User: The target is vertebrate calmodulin 3: QADQLTEEQIAEFKEAFSLFDKDGDGTITTKELGTVMRSLGQNPTEAELQDMINEVDADGNGTIDFPEFLTMMARKMKDTDSEEEIREAFRVFDKDGNGYISAAELRHVMTNLGEKLTDEEVDEMIREADIDGDGQVNYEEFVQMMTAK
The starting binder is: QSSPLRKVLRLFFMALTEILKAIKRGRPDHPEIAKDYKKKKKEMKKLAKNLSSKQQKIAKKLIKILEKLVKEAGLEEFLDNQ

Modelled complex:
């Protein structure tokens, strides 16, 4: 069930969609998708728009109906929320805001949370997340750890 | 394939983030956060049995951090007694 969307959100999306459904036939063009999304306060990249279009426009007719639009919006909003959650988690450990988690930062944060880890324990944790072997955990490595199966 | 320690770390970071959000918002009434924490803690303990002695010490400390934070967040009343 796509309960991420409230009745109020659905009504808002329908109103925006309807402004671009000029024929009243229940569709908008793929060229209009970006404009509809921006009217709703979204800012998709061209790559995101193309991915969304490819997913729904399998027959290549260049149109999107409202159920397809609603499904795309639900996915888009879910992905944005997950990214923000992962980013918030990263910020707990990246005290300097430099885009990396060092062993010193990890140890400091863990001590403040109530457990003192040895240097070897901290290094072991870093090693598990450090895909490229540089001794630090960047945001991409953290995302990969948080989303790995 | 993730190693058992990597899985423990993932569970820790996910639970930590949710509990810290609950603390930041005050006293949340979300039994879902407490239920999720309990499930993750149980899985962390299960995975820890397959860790080396040194890695088990890491897992134990991570679990203790979560336990302390759950108390700070006021989530204890939503947990079954162990």
């Amino acid at each position: 069930q796509a309960d991420q969307l409230t009745e109020e959100q659905i009504a808002e999306f329908k109103e925006a969609f309807s402004l671009f459904d000029k024929d009243g036939d229940g569709t908008i063009t793929t060229k209009e998708l970006g404009t509809v999304m921006r009217s709703l306060g979204q800012n998709p990249t061209e790559a995101e728009l193309q991915d969304m279009i490819n997913e729904v426009d399998a027959d290549g007719n260049g149109t999107i109906d409202f159920p397809e639009f609603l499904t795309m919006m639900a996915r888009k909003m879910k992905d944005t929320d997950s990214e923000e959650e992962i980013r918030e988690a990263f910020r707990v450990f990246d005290k300097d805001g430099n885009g990396y988690i060092s062993a010193a930062e990890l140890r400091h944060v863990m001590t403040n949370l109530g457990e003192k880890l040895t240097d070897e324990e901290v290094d072991e944790m870093i090693r598990e997340a450090d895909i490229d072997g540089d001794g630090q955990v960047n945001y991409e490595e953290f995302v990969q750890m948080m989303t790995a199966k | 394939q993730s190693s058992p320690l990597r899985k423990v770390l993932r569970l820790f970071f996910m639970a930590l983030t949710e509990i810290l959000k609950a603390i930041k918002r005050g006293r949340p009434d979300h039994p879902e956060i407490a239920k999720d924490y309990k499930k993750k803690k149980k899985e962390m303990k299960k995975l820890a049995k397959n860790l080396s002695s040194k890695q088990q010490k890491i897992a134990k400390k991570l679990i203790k951090i979560l336990e302390k934070l759950v108390k700070e967040a006021g989530l204890e009343e939503f947990l079954d007694n162990q």
Where do they meet?

Expert: The binder's first and third helices lie against calmodulin's C-terminal lobe. Binder residues Leu9, Phe13 and Leu16 reach a hydrophobic surface that includes the target's Phe93, Leu113, Met125 and Met145, while lysines on the third helix meet nearby glutamates. Residues numbered 84 and above belong to the target, and lower numbers here are the binder's. All structures and outcomes are computed predictions of the interface, not measurements.

User: What does L16K/K61Q do in the first round?

Expert: It comes out far behind the starting design, with no reliable pose predicted. Leu16 normally rests on the target's Phe93 and Leu113, and Lys61 forms a salt bridge with Glu121. Putting a charge against that hydrophobic surface is a plausible cause, though the two mutations cannot be separated.

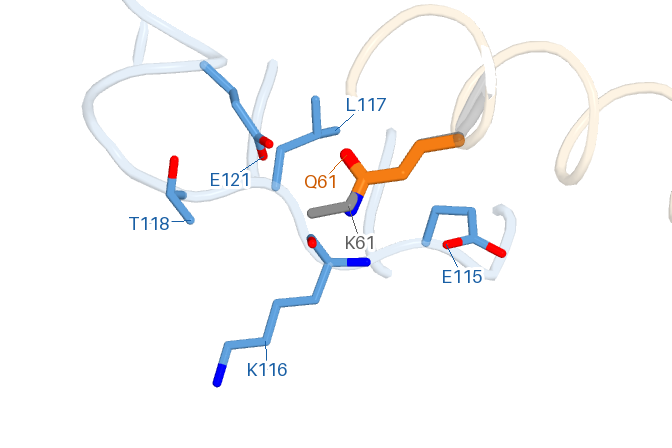
K61Q near target Glu115 and Glu121, with the variant laid onto the earlier pose, the old side chain gray, the new one orange and target residues blue. Here and below, any dashes link polar atoms that lie close in one sampled model; some don't hold up in repeat predictions, and the text doesn't count them.

User: And L9M/K61A?

Expert: The prediction puts it level with the start, which remains the current lead. Met9 touches the same Met125, Glu128 and Met145 as leucine. Ala61 still touches Glu115 but loses the salt bridge and a hydrogen bond to the Lys116 backbone, so those bonds appear dispensable here.

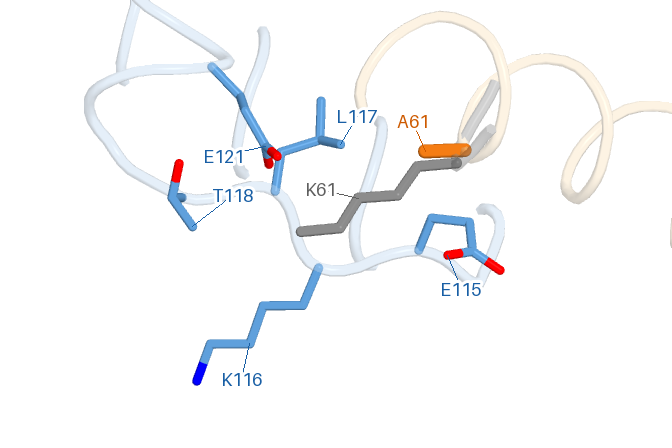
K61A beside target Glu115, Lys116 and Glu121.

User: How does L9I/K57E fare?

Expert: It also comes out about even and is not kept. Ile9 preserves leucine's contacts, suggesting that this spot accepts several hydrophobic shapes. Residue 57 only grazes the target's Glu121 with either charge, which may be why the reversal matters little.

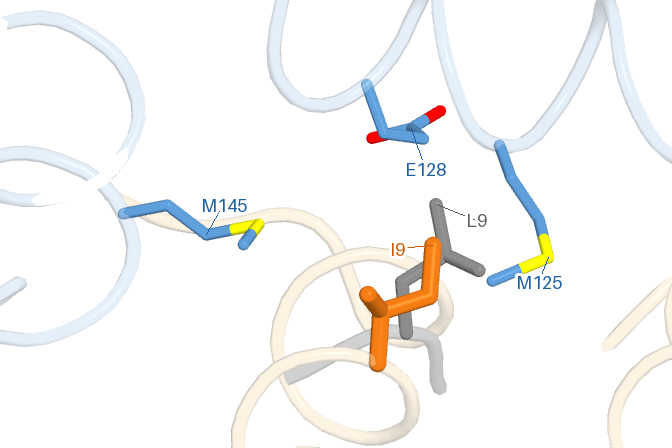
L9I among target Met125, Glu128 and Met145.

User: What about R6M/K54H?

Expert: Neither ahead nor behind, it leaves the current lead in place. Met6 lies against Glu128 and Met145 without arginine's hydrogen bond to the Glu128 backbone. His54 trades a salt bridge with Glu120 for packing along Glu120, Glu121 and Glu124. The new packing may offset the lost polar bonds.

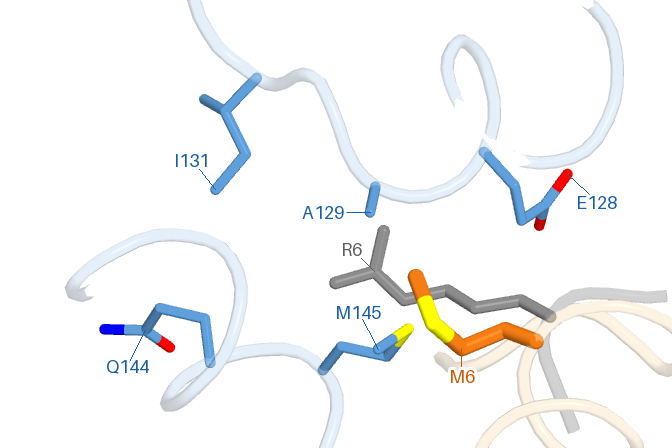
R6M near target Glu128 and Met145.

User: What happens with K61Y/K68R?

Expert: This pair falls far behind, and the prediction finds no dependable pose. In the current lead, both lysines bond to the backbone of the target's loop around Glu115, and each forms a salt bridge. Bulkier side chains might fit poorly there, but there are no new contacts to show which is responsible.

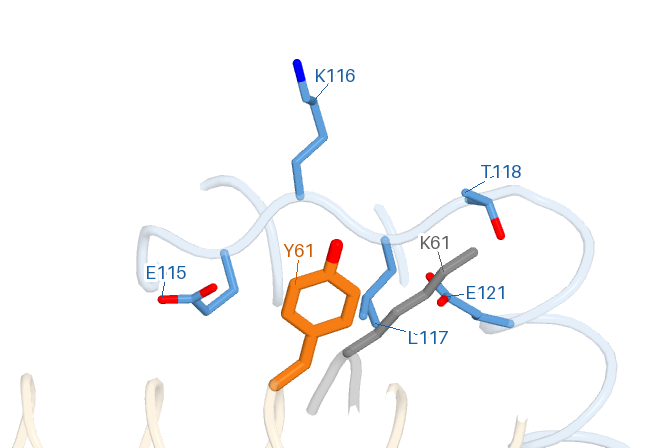
K61Y beside target Glu115, Lys116 and Glu121.

User: And R6Y/R10Q?

Expert: It comes out level, so the current lead stays. The pose shifts, and Tyr6 keeps contact with Met145 while losing the bond to Glu128. Gln10 hydrogen-bonds to the backbone of Ala148, as arginine does, and also to that of Met145. A neutral hydrogen-bond donor seems adequate at position 10.

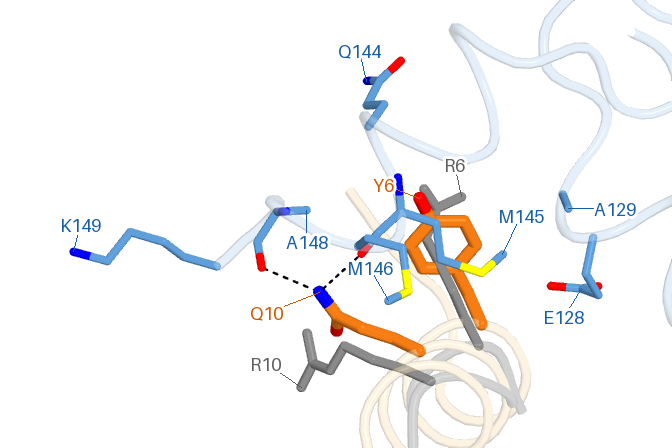
R10Q and R6Y near target Glu128, Met145 and Ala148.

User: How does I58T/L69F compare?

Expert: It comes out behind and is dropped. Ile58 spans the target's Glu121, Glu124 and Met125, whereas the smaller, polar Thr58 touches only Glu121, albeit with a hydrogen bond. Phe69 meets Leu113 just as leucine does. Lost hydrophobic contact with Met125 is a likely cost, though the phenylalanine could contribute.

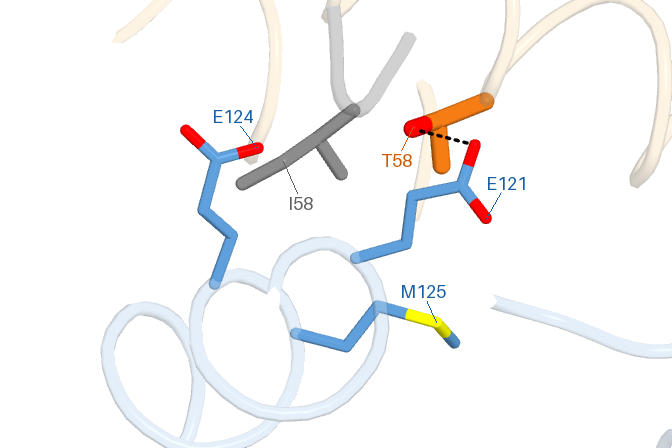
I58T beside target Glu121, Glu124 and Met125.

User: What does R6T/T17A bring?

Expert: This one comes out ahead in the prediction and becomes the current lead. Thr6 gives up arginine's contact with Met145 but hydrogen-bonds to Glu128 through both its backbone and its hydroxyl, which suits a short polar residue near the start of a helix. Ala17 stays against Ala89, and binder Arg10 gains a bond to the Met145 backbone. Either mutation could account for the gain.

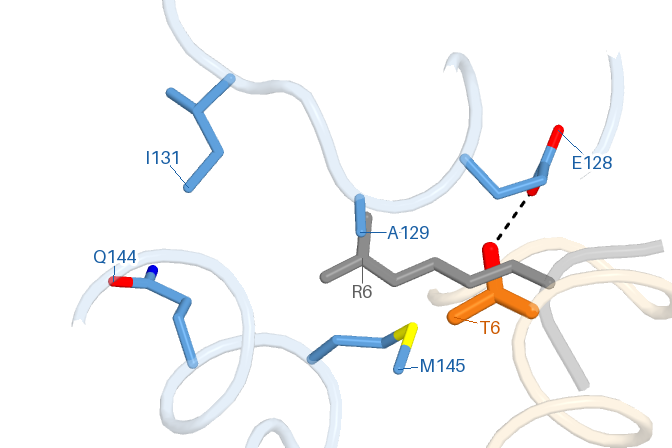
R6T near target Glu128 and Met145.

User: And S2P on its own?

Expert: It moves ahead too, and joins the current lead. The contacts do not explain why: residue 2 only brushes the target's Ala148 and Lys149 before and after, and binder Ile65 loses a contact with Met110. Proline may stiffen the loop leading into the first helix.

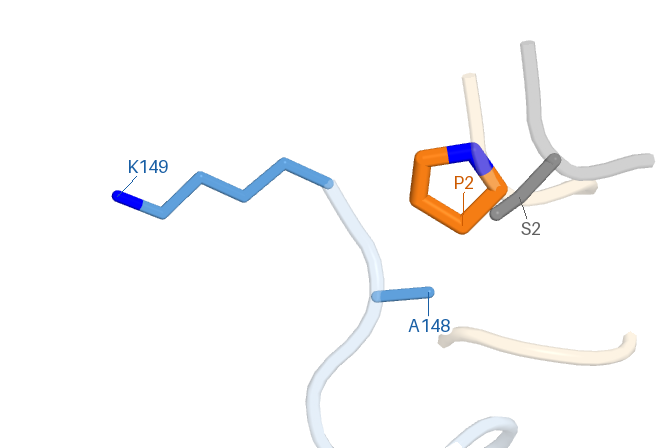
S2P near target Ala148 and Lys149.

User: Where does F12Y/L16S land?

Expert: Far behind the current lead. Tyr12 keeps phenylalanine's contact with Met110, but Ser16 loses Leu113 and scarcely reaches Phe93. Elsewhere, binder Leu9 loses Met145, and Lys54 loses its salt bridge. A small polar side chain probably leaves the hydrophobic patch uncovered, though tyrosine's hydroxyl may also carry a cost.

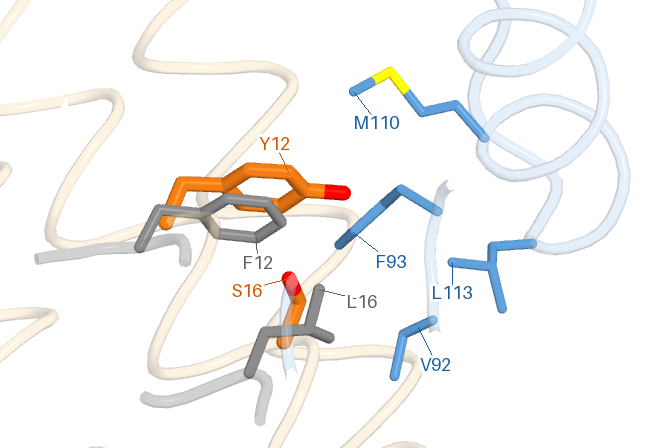
F12Y and L16S near target Phe93, Met110 and Leu113.

User: What about L16F/K64D?

Expert: The prediction again places it far behind. Phe16 retains Phe93 and Leu113 and adds Ala89, but binder Leu9 loses Met145 and Arg10 loses Met146, as if the larger ring nudges the helix. Asp64 also puts a negative charge beside the target's Glu115, where lysine had been packing. Crowding, repulsion or both could be responsible.

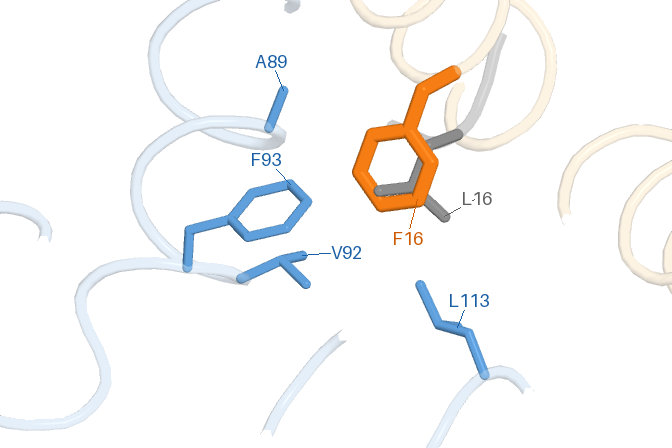
L16F among target Ala89, Phe93 and Leu113.

User: And R10E/I58L?

Expert: That pair trails by a wide margin. Arg10 hydrogen-bonds to the backbones of Met145, Met146 and Ala148, while Glu10, unable to donate such bonds from its charged side chain, merely touches Met146. Binder Leu9 and Phe13 both lose Met145. Leu58 keeps Glu121 and Met125 and swaps Glu124 for Leu117, so the glutamate looks the likelier cause, though it is not tested alone.

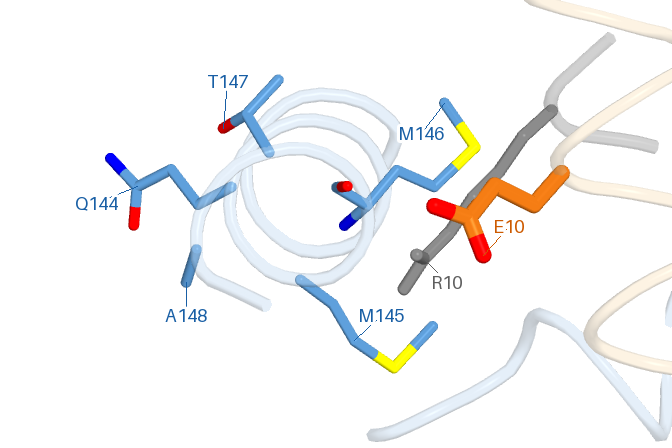
R10E beside target Met145, Met146 and Ala148.

User: How does E18L/K61R do?

Expert: It comes out far behind, without a trustworthy pose. Leu18 removes a negative charge near the target's Glu85, and Arg61 preserves the charge that pairs with Glu121, so simple electrostatics does not explain it. Glutamine, tyrosine and arginine at 61 all accompany a lost pose, each with a second mutation, while alanine is tolerated. That hints at a position sensitive to side-chain shape.

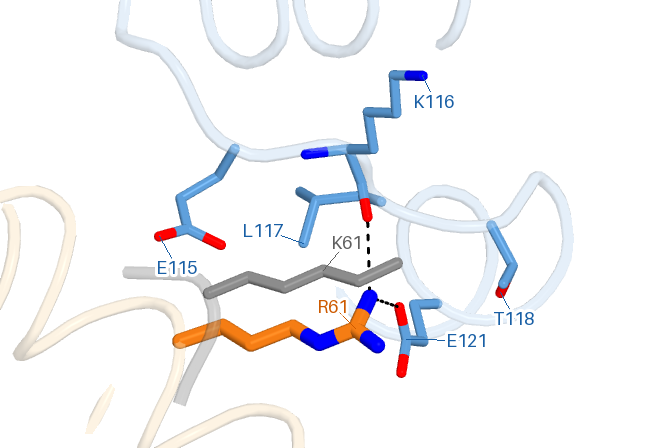
K61R beside target Glu115, Lys116 and Glu121.

User: What comes of L5F/K54L?

Expert: The pair pulls ahead and becomes the current lead. Phe5 keeps leucine's contacts with Glu124 and Glu128 and also reaches Met125. Leu54 gives up the Glu120 salt bridge and lies along Glu120, Glu121 and Glu124, whose side-chain carbons offer some nonpolar surface. His54 makes similar contacts in a round with no gain, which points tentatively to Phe5, but neither mutation is isolated.

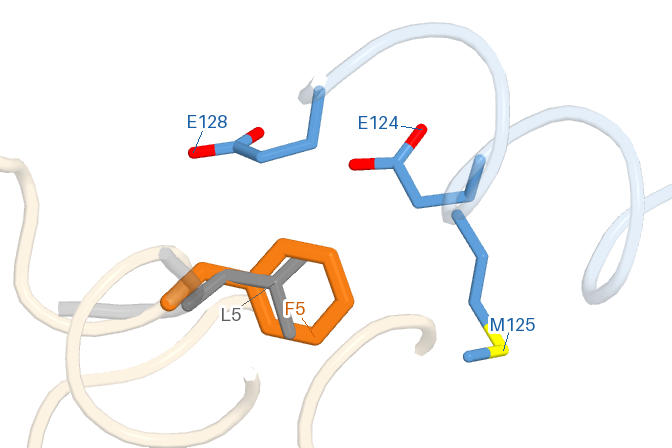
L5F against target Glu124, Met125 and Glu128.

User: And I58V alone?

Expert: It comes out even and is not carried forward. Val58 loses Glu124 but keeps Glu121 and Met125, and binder Leu62 gains contact with Met125. Valine is close to threonine in size, so this result supports the idea that hydrophobic character matters more here than full length.

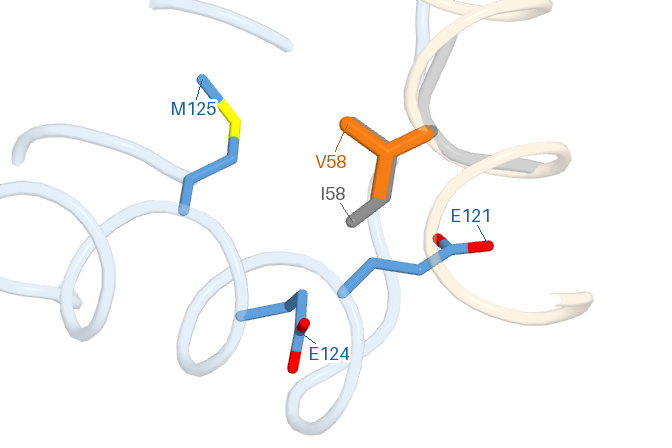
I58V beside target Glu121, Glu124 and Met125.

User: What does R10Q/L62G do?

Expert: The prediction shows little difference, so the current lead stands. Gln10 keeps the bonds to the Met145 and Ala148 backbones but loses the one to Met146. Gly62 makes no consistent contact where leucine touches Met110, suggesting that this contact is not essential.

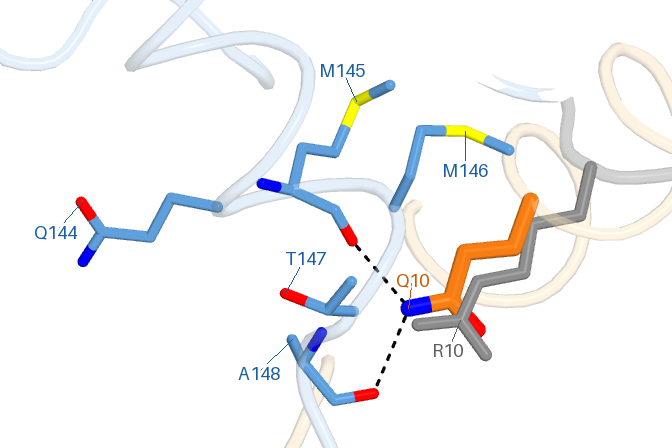
R10Q beside target Met145, Met146 and Ala148.

User: And K21R/K64R?

Expert: It finishes level and is not kept. Arg21 forms salt bridges with Glu85 and Glu88, where lysine hardly touches Glu85, and Arg64 adds one with Glu115. Such pairs at the rim probably gain little because they compete with water.

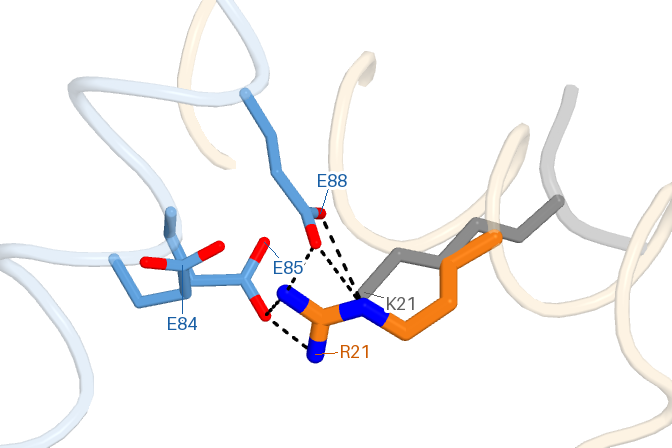
K21R near target Glu85 and Glu88.

User: Which design is best overall?

Expert: The one carrying S2P/L5F/R6T/T17A/K54L comes out far ahead of the start, with a confidently predicted interface. Its sequence is: QPSPFTKVLRLFFMALAEILKAIKRGRPDHPEIAKDYKKKKKEMKKLAKNLSSLQQKIAKKLIKILEKLVKEAGLEEFLDNQ

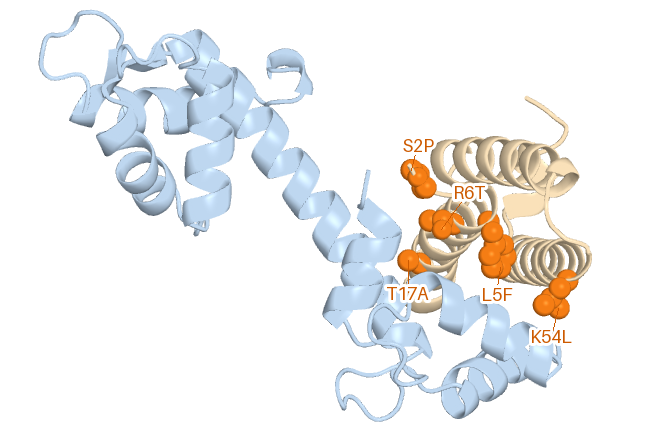
The whole final complex, with the target pale blue, the binder pale orange and side chains that differ from the start as orange spheres.

User: So what does this target want from a binder?

Expert: The predictions favor a hydrophobic face on the first helix. Binder Phe5 and Leu9 cover the target's Met125, Phe12 meets Met110, and Phe13 sits among Phe93, Phe142, Met145 and Met146, although position 13 is never varied. Position 9 also accepts methionine or isoleucine. Leucine is the safest choice at 16, since charged, small polar and aromatic replacements all appear in pairs that fall far behind.

Around that face, the predictions favor threonine at 6 to bond with Glu128, and a donor such as arginine or glutamine at 10 for the backbone near the target's C-terminus. Proline at 2 helps, and alanine at 17 is part of a pair that gains. On the third helix, position 58 suits isoleucine or valine, leucine fits at 54, and lysines at 61 and 68 are the cautious choice beside the Glu115 loop.

The changes to avoid, all inferred from paired mutations, are acidic residues at 10 or 64, a polar residue at 58, and glutamine, tyrosine or arginine at 61. Although the target is acidic, extra salt bridges at the rim bring no predicted gain.